Mutations in an antibody Fv modelled against a DUF6455 domain

The site on this DUF6455 domain-containing protein from Rhodobacterales posed a problem of mixed chemistry. Its mostly helical surface placed nonpolar side chains among acidic and basic ones, so a binder had to cover the former without depriving the latter of polar partners. All structures were computed and all binding outcomes inferred from them; nothing was measured.

Target: MQSYQKISRHARLVEHMADALGVDLVENLMEGVLTPEELDAAVLSCTGCPNPEGCDHWLETHDDGQAEETPDYCRNAQLFRELRALARD

Starting Fv: VH: EVQLVESGGGLVQPGGSLRLSCAASGFTFDDYYTHWVRQAPGKGLEWVAYINTKSRRTSYADSVKGRFTISADTSKNTAYLQMNSLRAEDTAVYYCARDPDTERDYNHFAYWGQGTLVTVSS VL: DIQMTQSPSSLSASVGDRVTITCRASQSIIILLAWYQQKPGKAPKLLIYSASELESGVPSRFSGSGSGTDFTLTISSLQPEDFATYYCQQAFLSKTTFGQGTKVEIK

Predicted structure:
């Protein structure tokens, strides 16, 4: 698998995970809560995921924005916990 | 052969409505996102919306959110763009485009239709 | 949204010239940048994806480079059919955005 395909796939997985958790990535970037450097790092970290196919299937069943946590294998679990904790209401 | 054919463009007054169609052939429609991209006369390209036909997830550019609705009818291999509350700045050629593969979620466009012109003018 | 700024807005060149067009993103997009060619009255044609990957059927005189925020499209020896407008596009976020375009004209 070429590295560019992996980066592209995992950028989409990070976006979809944020959506599943009710985290608005664009809003967090605009407010400065999430820096562009942190988002880049999250995508690159996601390329090391042990279970990207399982993540795809998990996301298909969590498409309503109501998930409270990532799957336990998610390398970005801490980031998403922090973003959800900072959300007001 | 992959083909995308837009239709439904025309002249409409400000505040009016119009529905564009994108008829797809030559590929499995459900396996790909369908996007709308527009280009005002003499101007650059502006992404408008996408639909993931499998999950039904949609997204919109801020400039059209609340006014435009993208949808798809998989039995007809056709995507639609319902445009309401049209403004003069919505005047453009509207293209439908396909990304390379829903499994990889790429956002670049290898396949485009011929475009359909929408003119919003009093 | 991620802003994409192209330079120059237009240029004049002769057949055989080396042409360089740049694109700058308002934030890092890693390598998720595409380049398109568009001729009057036609839909855009994909040239380069993922910053440097040449689309099938595109001549090897086209090349792309860059990562992060700064990207370049190069045409090594301009041909008559290359007079067109070129656009960059960030494919990093699903809310994708395009540069304003660079028109390449015959000198």
């Amino acid at each position: 698998m070429q590295s560019y395909q992996k980066i592209s796939r995992h950028a989409r997985l990070v976006e979809h995970m944020a959506d599943a958790l009710g985290v608005d990535l664009v809003e967090n970037l605009m407010e400065g809560v999430l820096t562009p450097e942190e988002l880049d790092a999250a995508v690159l970290s996601c390329t090391g995921c042990p279970n990207p196919e399982g993540c795809d299937h998990w996301l298909e069943t969590h498409d309503d924005g109501q998930a409270e946590e990532t799957p336990d294998y998610c390398r970005n679990a801490q980031l998403f916990r922090e973003l959800r904790a900072l959300a007001r209401d | 052969e992959v083909q995308l054919v837009e239709s439904g463009g025309g002249l409409v007054q400000p505040g009016g409505s119009l529905r564009l169609s994108c008829a797809a052939s030559g590929f499995t429609f459900d396996d790909y996102y369908t996007h709308w991209v527009r280009q005002a006369p003499g101007k650059g390209l502006e992404w408008v919306a996408y639909i993931n036909t499998k999950s039904r997830r949609t997204s919109y550019a801020d400039s059209v959110k609340g006014r435009f609705t993208i949808s798809a009818d998989t039995s007809k291999n056709t995507a639609y763009l319902q445009m309401n509350s049209l403004r003069a700045e919505d005047t453009a050629v509207y293209y439908c485009a396909r990304d390379p593969d829903t499994e990889r979620d790429y956002n670049h466009f290898a396949y485009w239709g011929q475009g359909t012109l929408v003119t919003v003018s009093s | 949204d991620i802003q994409m700024t192209q330079s120059p807005s237009s240029l004049s060149a002769s057949v055989g010239d080396r042409v360089t067009i740049t694109c700058r993103a308002s934030q890092s997009i890693i390598i998720l940048l595409a380049w398109y060619q568009q001729k009057p009255g036609k839909a855009p044609k994909l040239l380069i994806y993922s910053a440097s990957e040449l689309e099938s059927g595109v001549p090897s005189r086209f090349s792309g480079s860059g990562s992060g925020t700064d990207f370049t499209l190069t045409i090594s020896s301009l041909q008559p059919e290359d007079f067109a407008t070129y656009y960059c596009q960030q494919a990093f976020l699903s809310k994708t955005t395009f540069g304003q375009g660079t028109k390449v004209e015959i000198k």

Binder residues are marked HC (heavy chain) or LC (light chain), and unmarked residues belong to the target. Numbering is sequential along each chain. Each mutant was made from, and compared with, the best design so far, termed the current lead.

1. HC Arg57Phe replaced a CDR-H2 arginine that lay against Asp19 in the starting design. With this mutation, predicted affinity fell. The mutant could not be placed reliably on the target. A phenyl ring offers neither charge nor a hydrogen-bond donor, which may have made it a poor neighbour for the carboxylate.

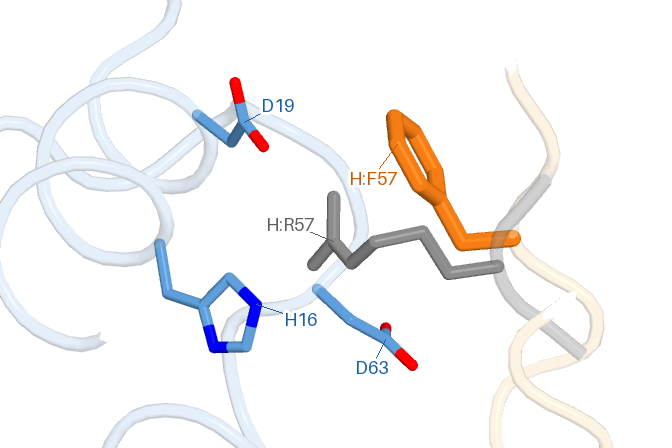
HC Arg57Phe is overlaid on the earlier pose near His16, Asp19 and Asp63, with the old side chain gray, the new one orange and target residues blue. Each close-up shows one of several predicted models, with close polar atoms joined by dashes; a bond that most other predictions lack is treated as absent in the text.

2. LC Ser94Ala was examined at a CDR-L3 position that hydrogen-bonded to Glu15 through both backbone and side chain. Predicted binding was diminished, and no dependable binding mode emerged. Alanine lacks only the hydroxyl, suggesting that the side-chain bond helped to anchor the loop.

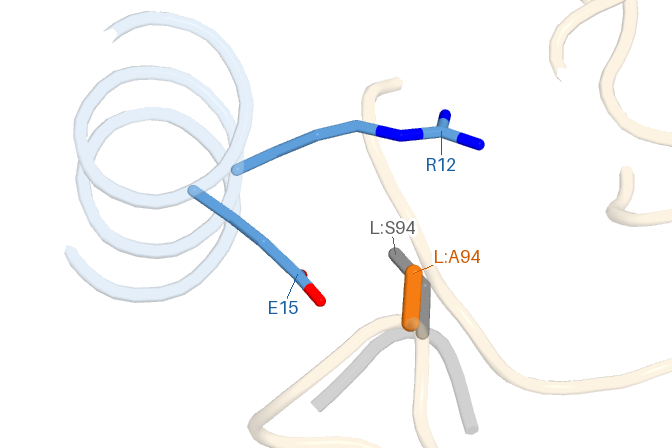
LC Ser94Ala is shown with Arg12 and Glu15.

3. HC Ser55Ala altered a CDR-H2 residue with no persistent target contact. Modelled binding improved greatly over the current lead. The alanine also made no steady contact, but HC Arg56 gained a salt bridge to Asp63, and HC Arg57 packed against and hydrogen-bonded to His16. The effect was probably indirect, through the shape of the loop. This mutant became the current lead.

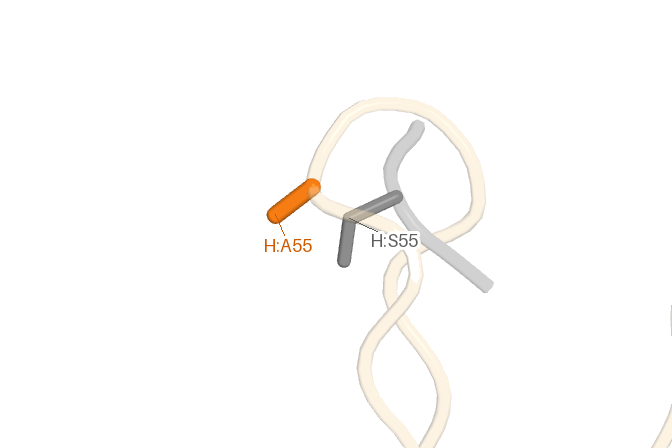
HC Ser55Ala is shown, with no target residue near enough to draw.

4. LC Ser28His enlarged a CDR-L1 residue that hydrogen-bonded to Asp40. The mutation was predicted to render the binder far less potent. Histidine kept the bond and added packing on Asp40, but LC Ala91 and LC Phe92 lost their backbone hydrogen bonds to Arg12, which instead met HC Tyr106 and HC Asn107. The larger side chain may have shifted the light chain on the target.

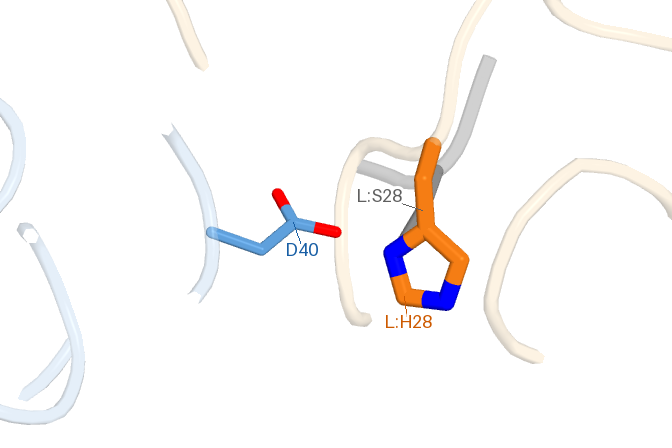
LC Ser28His is shown with Asp40.

5. HC Arg57Pro/LC Lys95Leu removed an arginine that now engaged His16 and formed a salt bridge with Asp19, together with a CDR-L3 lysine that only grazed Glu15 and Val26. For this pair, expected affinity decreased sharply, and the complex could not be modelled with confidence. Two positive charges near acidic residues were lost, and proline may have distorted CDR-H2, but the contributions could not be separated.

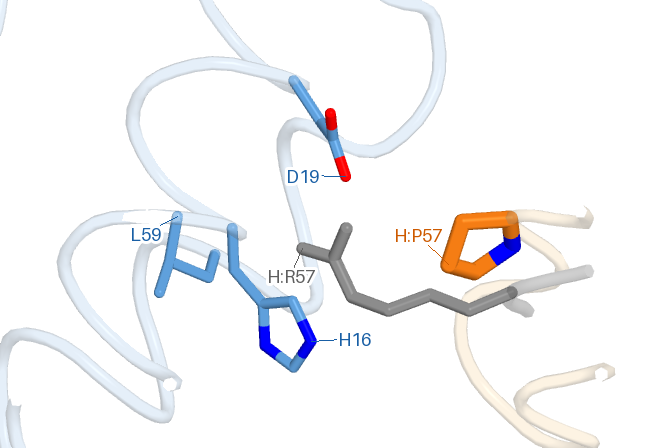
HC Arg57Pro is overlaid on the earlier pose near His16, Asp19 and Leu59.

6. LC Phe92Asn was evaluated at a CDR-L3 residue whose ring rested on Ala11, Leu39 and Val43 while its backbone hydrogen-bonded to Arg12. The mutant was predicted to be a much looser binder than the current lead, and it had no well-defined pose. A short, polar amide probably could not cover this nonpolar patch.

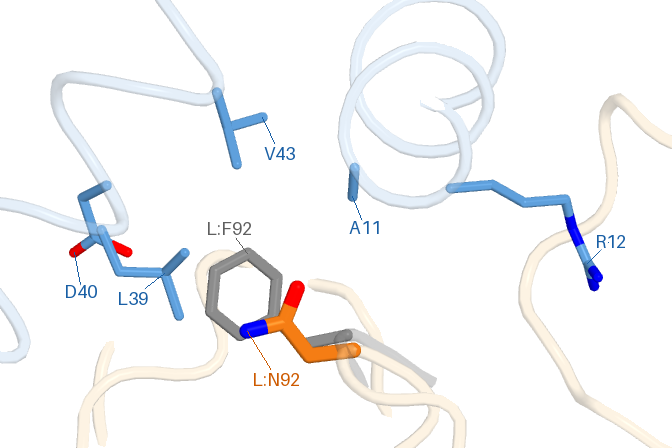
LC Phe92Asn is shown with Ala11, Arg12, Leu39, Asp40 and Val43.

7. LC Phe92Trp put a larger aromatic group in place of the ring on Ala11, Leu39 and Val43. With this mutation, computed affinity fell steeply. Again no reliable complex was obtained. Aromatic character alone was apparently insufficient, and the indole may have been too wide for the space between the target's helices.

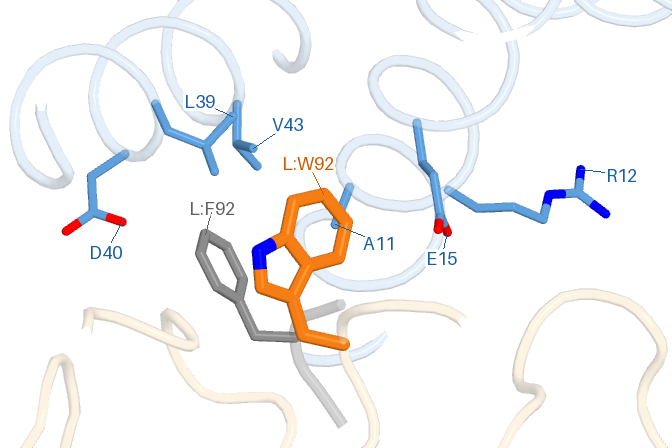
LC Phe92Trp is shown with Ala11, Arg12, Glu15, Leu39, Asp40 and Val43.

8. HC Tyr106Pro was examined in CDR-H3, where the tyrosine packed against Ser8. Predicted binding was enhanced. The proline lay against Arg12, while the hydrogen bond from HC Arg57 to His16 and the contact of LC Phe92 with Ala11 disappeared. These exchanges did not readily explain the gain, although proline may have stiffened the loop in a useful shape. The mutation was carried forward into the new lead.

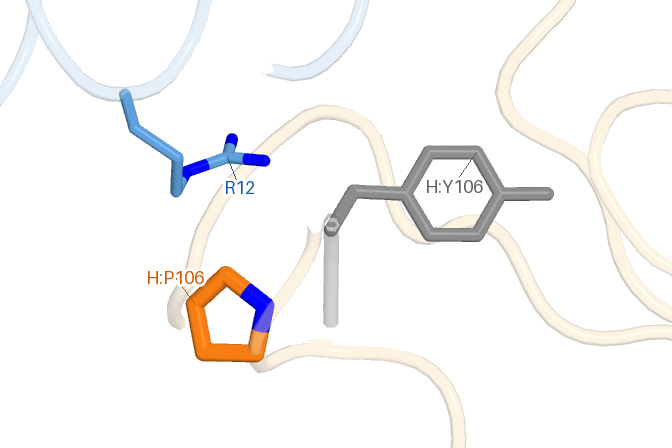
HC Tyr106Pro is shown near Arg12, with the old binder overlaid on the new pose.

9. HC Arg104Leu removed a CDR-H3 charge that only brushed Ser8, Arg9 and Arg12. Modelled binding held roughly steady against the current lead. Leucine packed on Arg9, presumably along its aliphatic portion, but this brought no evident benefit and the mutation was not retained.

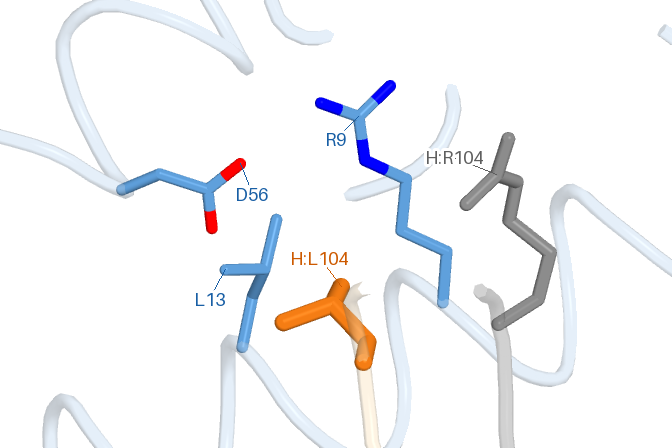
HC Arg104Leu is shown near Arg9, Leu13 and Asp56, with the old binder overlaid on the new pose.

10. HC Arg57Tyr/LC Phe92Tyr replaced the arginine that contacted His16 and Asp19 and the phenylalanine that lay on Leu39 and Val43. The pair was predicted to make the binder more potent. HC Tyr57 gave up the salt bridge but packed across His16, Asp19 and Asp63. LC Tyr92 kept the earlier contacts, regained Ala11, and hydrogen-bonded to both the side chain and backbone of Asp40. A ring bearing a hydroxyl plausibly suited these partly acidic surroundings, although neither mutation was tested alone. Both entered the current lead.

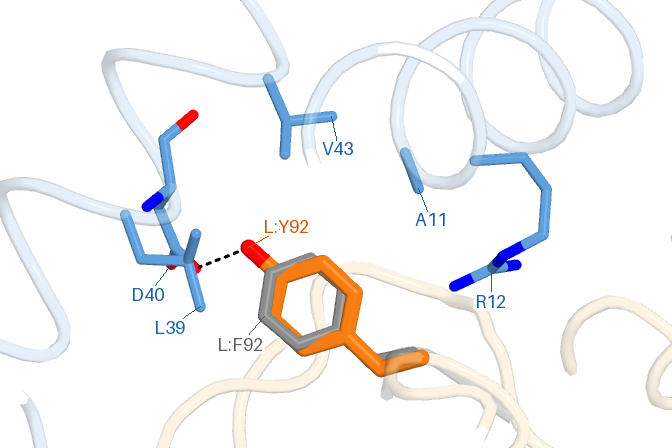
LC Phe92Tyr is shown with Ala11, Arg12, Leu39, Asp40 and Val43.

11. LC Ile31Gln/LC Tyr49Met changed a CDR-L1 residue packed on Tyr4 and Ile7 and a framework residue packed on Tyr4. With both present, expected affinity decreased markedly. Methionine still reached Tyr4, but glutamine only skimmed Gln2 and Tyr4. HC Asp105 and LC Ala91 lost their bonds to Arg12, and HC Tyr57 left Asp19. Poorer nonpolar coverage may have loosened the wider interface, though the loss could not be assigned to either mutation.

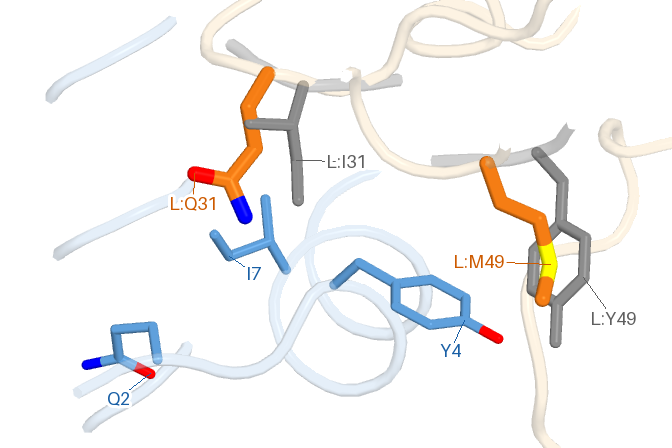
LC Ile31Gln/LC Tyr49Met is shown with Gln2, Tyr4 and Ile7.

12. HC Asp105Phe was evaluated at a CDR-H3 aspartate that packed against and hydrogen-bonded to Ser8 and formed a salt bridge with Arg12. The modelled mutant bound far more loosely than the current lead. The ring lay on Tyr4 and Gln5 instead. Arg12 paired with HC Asp99 but lost the backbone bonds from LC Ala91 and LC Tyr92, the latter also releasing the Asp40 backbone. The original carboxylate had probably helped to hold Arg12 in position.

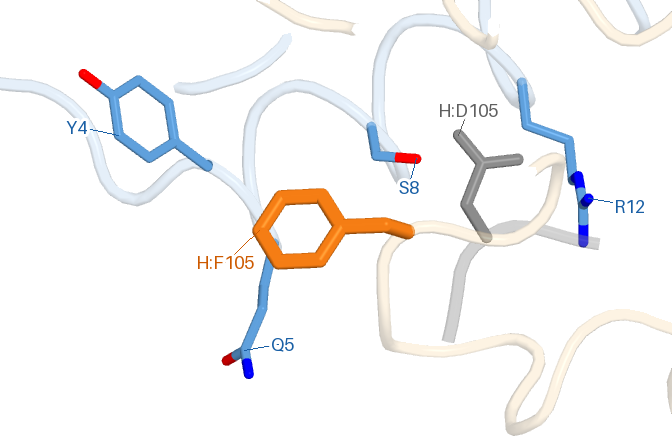
HC Asp105Phe is shown with Tyr4, Gln5, Ser8 and Arg12.

13. HC Asp105Phe/HC Asn107Arg replaced the same partner of Ser8 and Arg12 along with a CDR-H3 asparagine in marginal contact with Arg12. With these mutations, predicted affinity fell sharply, and no credible pose was found. The added positive charge may have repelled Arg12, but HC Asp105Phe had already been strongly unfavorable alone.

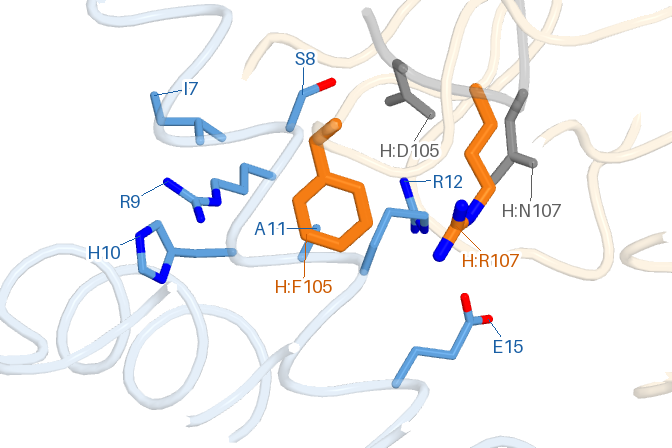
HC Asp105Phe/HC Asn107Arg is overlaid on the earlier pose near target residues including Ser8, Arg9, Arg12 and Glu15.

14. LC Ser94Thr was examined next, adding a methyl group to the serine that hydrogen-bonded to Glu15. Computed binding was greatly diminished. Threonine nevertheless kept both bonds to Glu15 and added one to Arg12, so the contacts did not account for the result. The branched side chain may have strained CDR-L3.

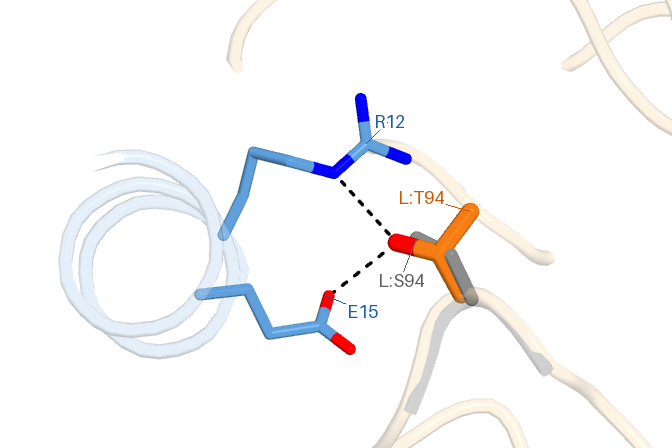
LC Ser94Thr is shown with Arg12 and Glu15.

15. LC Ser28Arg placed a long, positive side chain where serine hydrogen-bonded to Asp40. Modelled binding deteriorated severely against the current lead. Arginine formed a salt bridge with Asp40, but HC Asp105 lost its hold on Ser8 and Arg12. New contacts of HC Tyr33 and HC Asn107 with Arg12, and of LC Leu93 with Glu15, did not compensate. As with histidine, added bulk here seemed to disturb the bonding around Arg12.

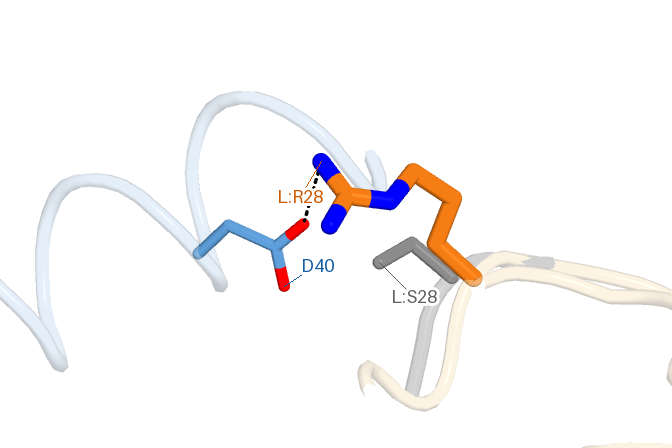
LC Ser28Arg is shown with Asp40.

16. HC Asp105Phe/LC Ser94Thr changed both the aspartate bound to Ser8 and Arg12 and the serine bound to Glu15. The combination was predicted to leave the binder far less potent. Threonine bonded to Arg12 and Glu15, while phenylalanine scarcely reached Gln5. Packing shifted across the site, with HC Tyr57 leaving Asp19, HC Pro106 leaving Arg12 and LC Ile30 leaving Ile7. Each mutation had been unfavorable alone, and neither rescued the other.

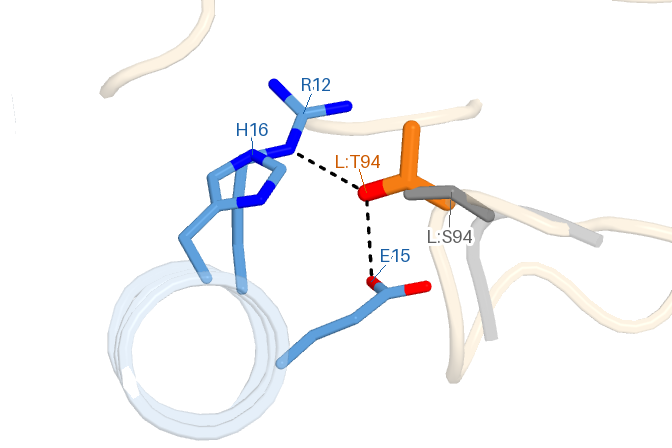
LC Ser94Thr, from the double mutant, is shown with Arg12, Glu15 and His16.

17. HC Arg104Leu was revisited in the current lead, where the arginine had no stable target contact. This time, expected affinity decreased sharply. Leucine again packed on Arg9, and HC Arg56 gained contact with Glu60, but HC Asp105 and LC Ala91 lost their bonds to Arg12, and HC Tyr57 left Asp19. The mutation may have shifted CDR-H3, although why it had been tolerated in the earlier lead remained unclear.

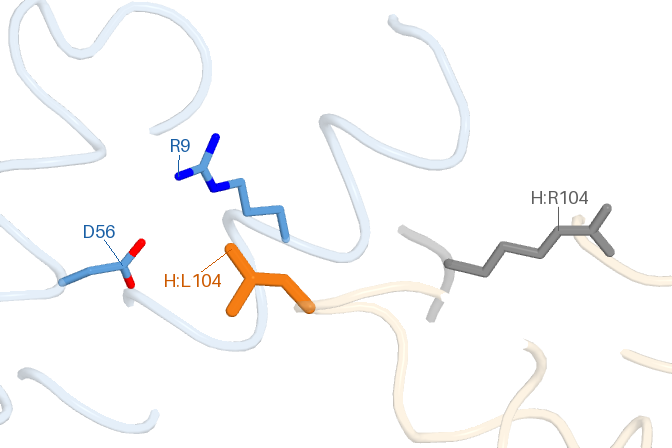
HC Arg104Leu is shown near Arg9 and Asp56, with the old binder overlaid on the new pose.

The best design overall was mutant 10, carrying HC Ser55Ala/HC Arg57Tyr/HC Tyr106Pro/LC Phe92Tyr. It was predicted to bind far better than the starting Fv, with a confidently modelled interface.

Final Fv: VH: EVQLVESGGGLVQPGGSLRLSCAASGFTFDDYYTHWVRQAPGKGLEWVAYINTKARYTSYADSVKGRFTISADTSKNTAYLQMNSLRAEDTAVYYCARDPDTERDPNHFAYWGQGTLVTVSS VL: DIQMTQSPSSLSASVGDRVTITCRASQSIIILLAWYQQKPGKAPKLLIYSASELESGVPSRFSGSGSGTDFTLTISSLQPEDFATYYCQQAYLSKTTFGQGTKVEIK

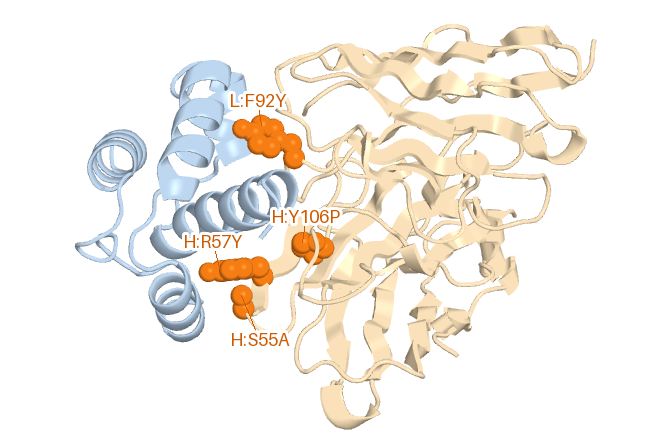
The final complex is shown with the target pale blue, the binder pale orange and the side chains that differ from the start as orange spheres.

The predictions favored a binder organized around Arg12, with a carboxylate at HC 105, backbone hydrogen bonds from LC 91 and LC 92, and a proline alongside at HC 106. They favored small serines at LC 28 and LC 94 for Asp40 and Glu15, and tyrosine at LC 92 to cover Ala11, Leu39 and Val43 while bonding to Asp40. Nonpolar side chains at LC 30 to 32 and LC Tyr49 covered the patch around Tyr4 and Ile7. On the heavy-chain side, the preferred design had alanine at HC 55, tyrosines at HC 33 and HC 57 against His16, and HC Lys54 and HC Arg56 paired with Glu60 and Asp63.

The predictions disfavored enlarging either serine, removing the LC 94 hydroxyl, placing asparagine or tryptophan at LC 92, and putting phenylalanine at HC 57 or HC 105. Leucine at HC 104 was neutral at best. Above all, they argued against gaining a local contact, even a salt bridge, at the expense of the bonds around Arg12.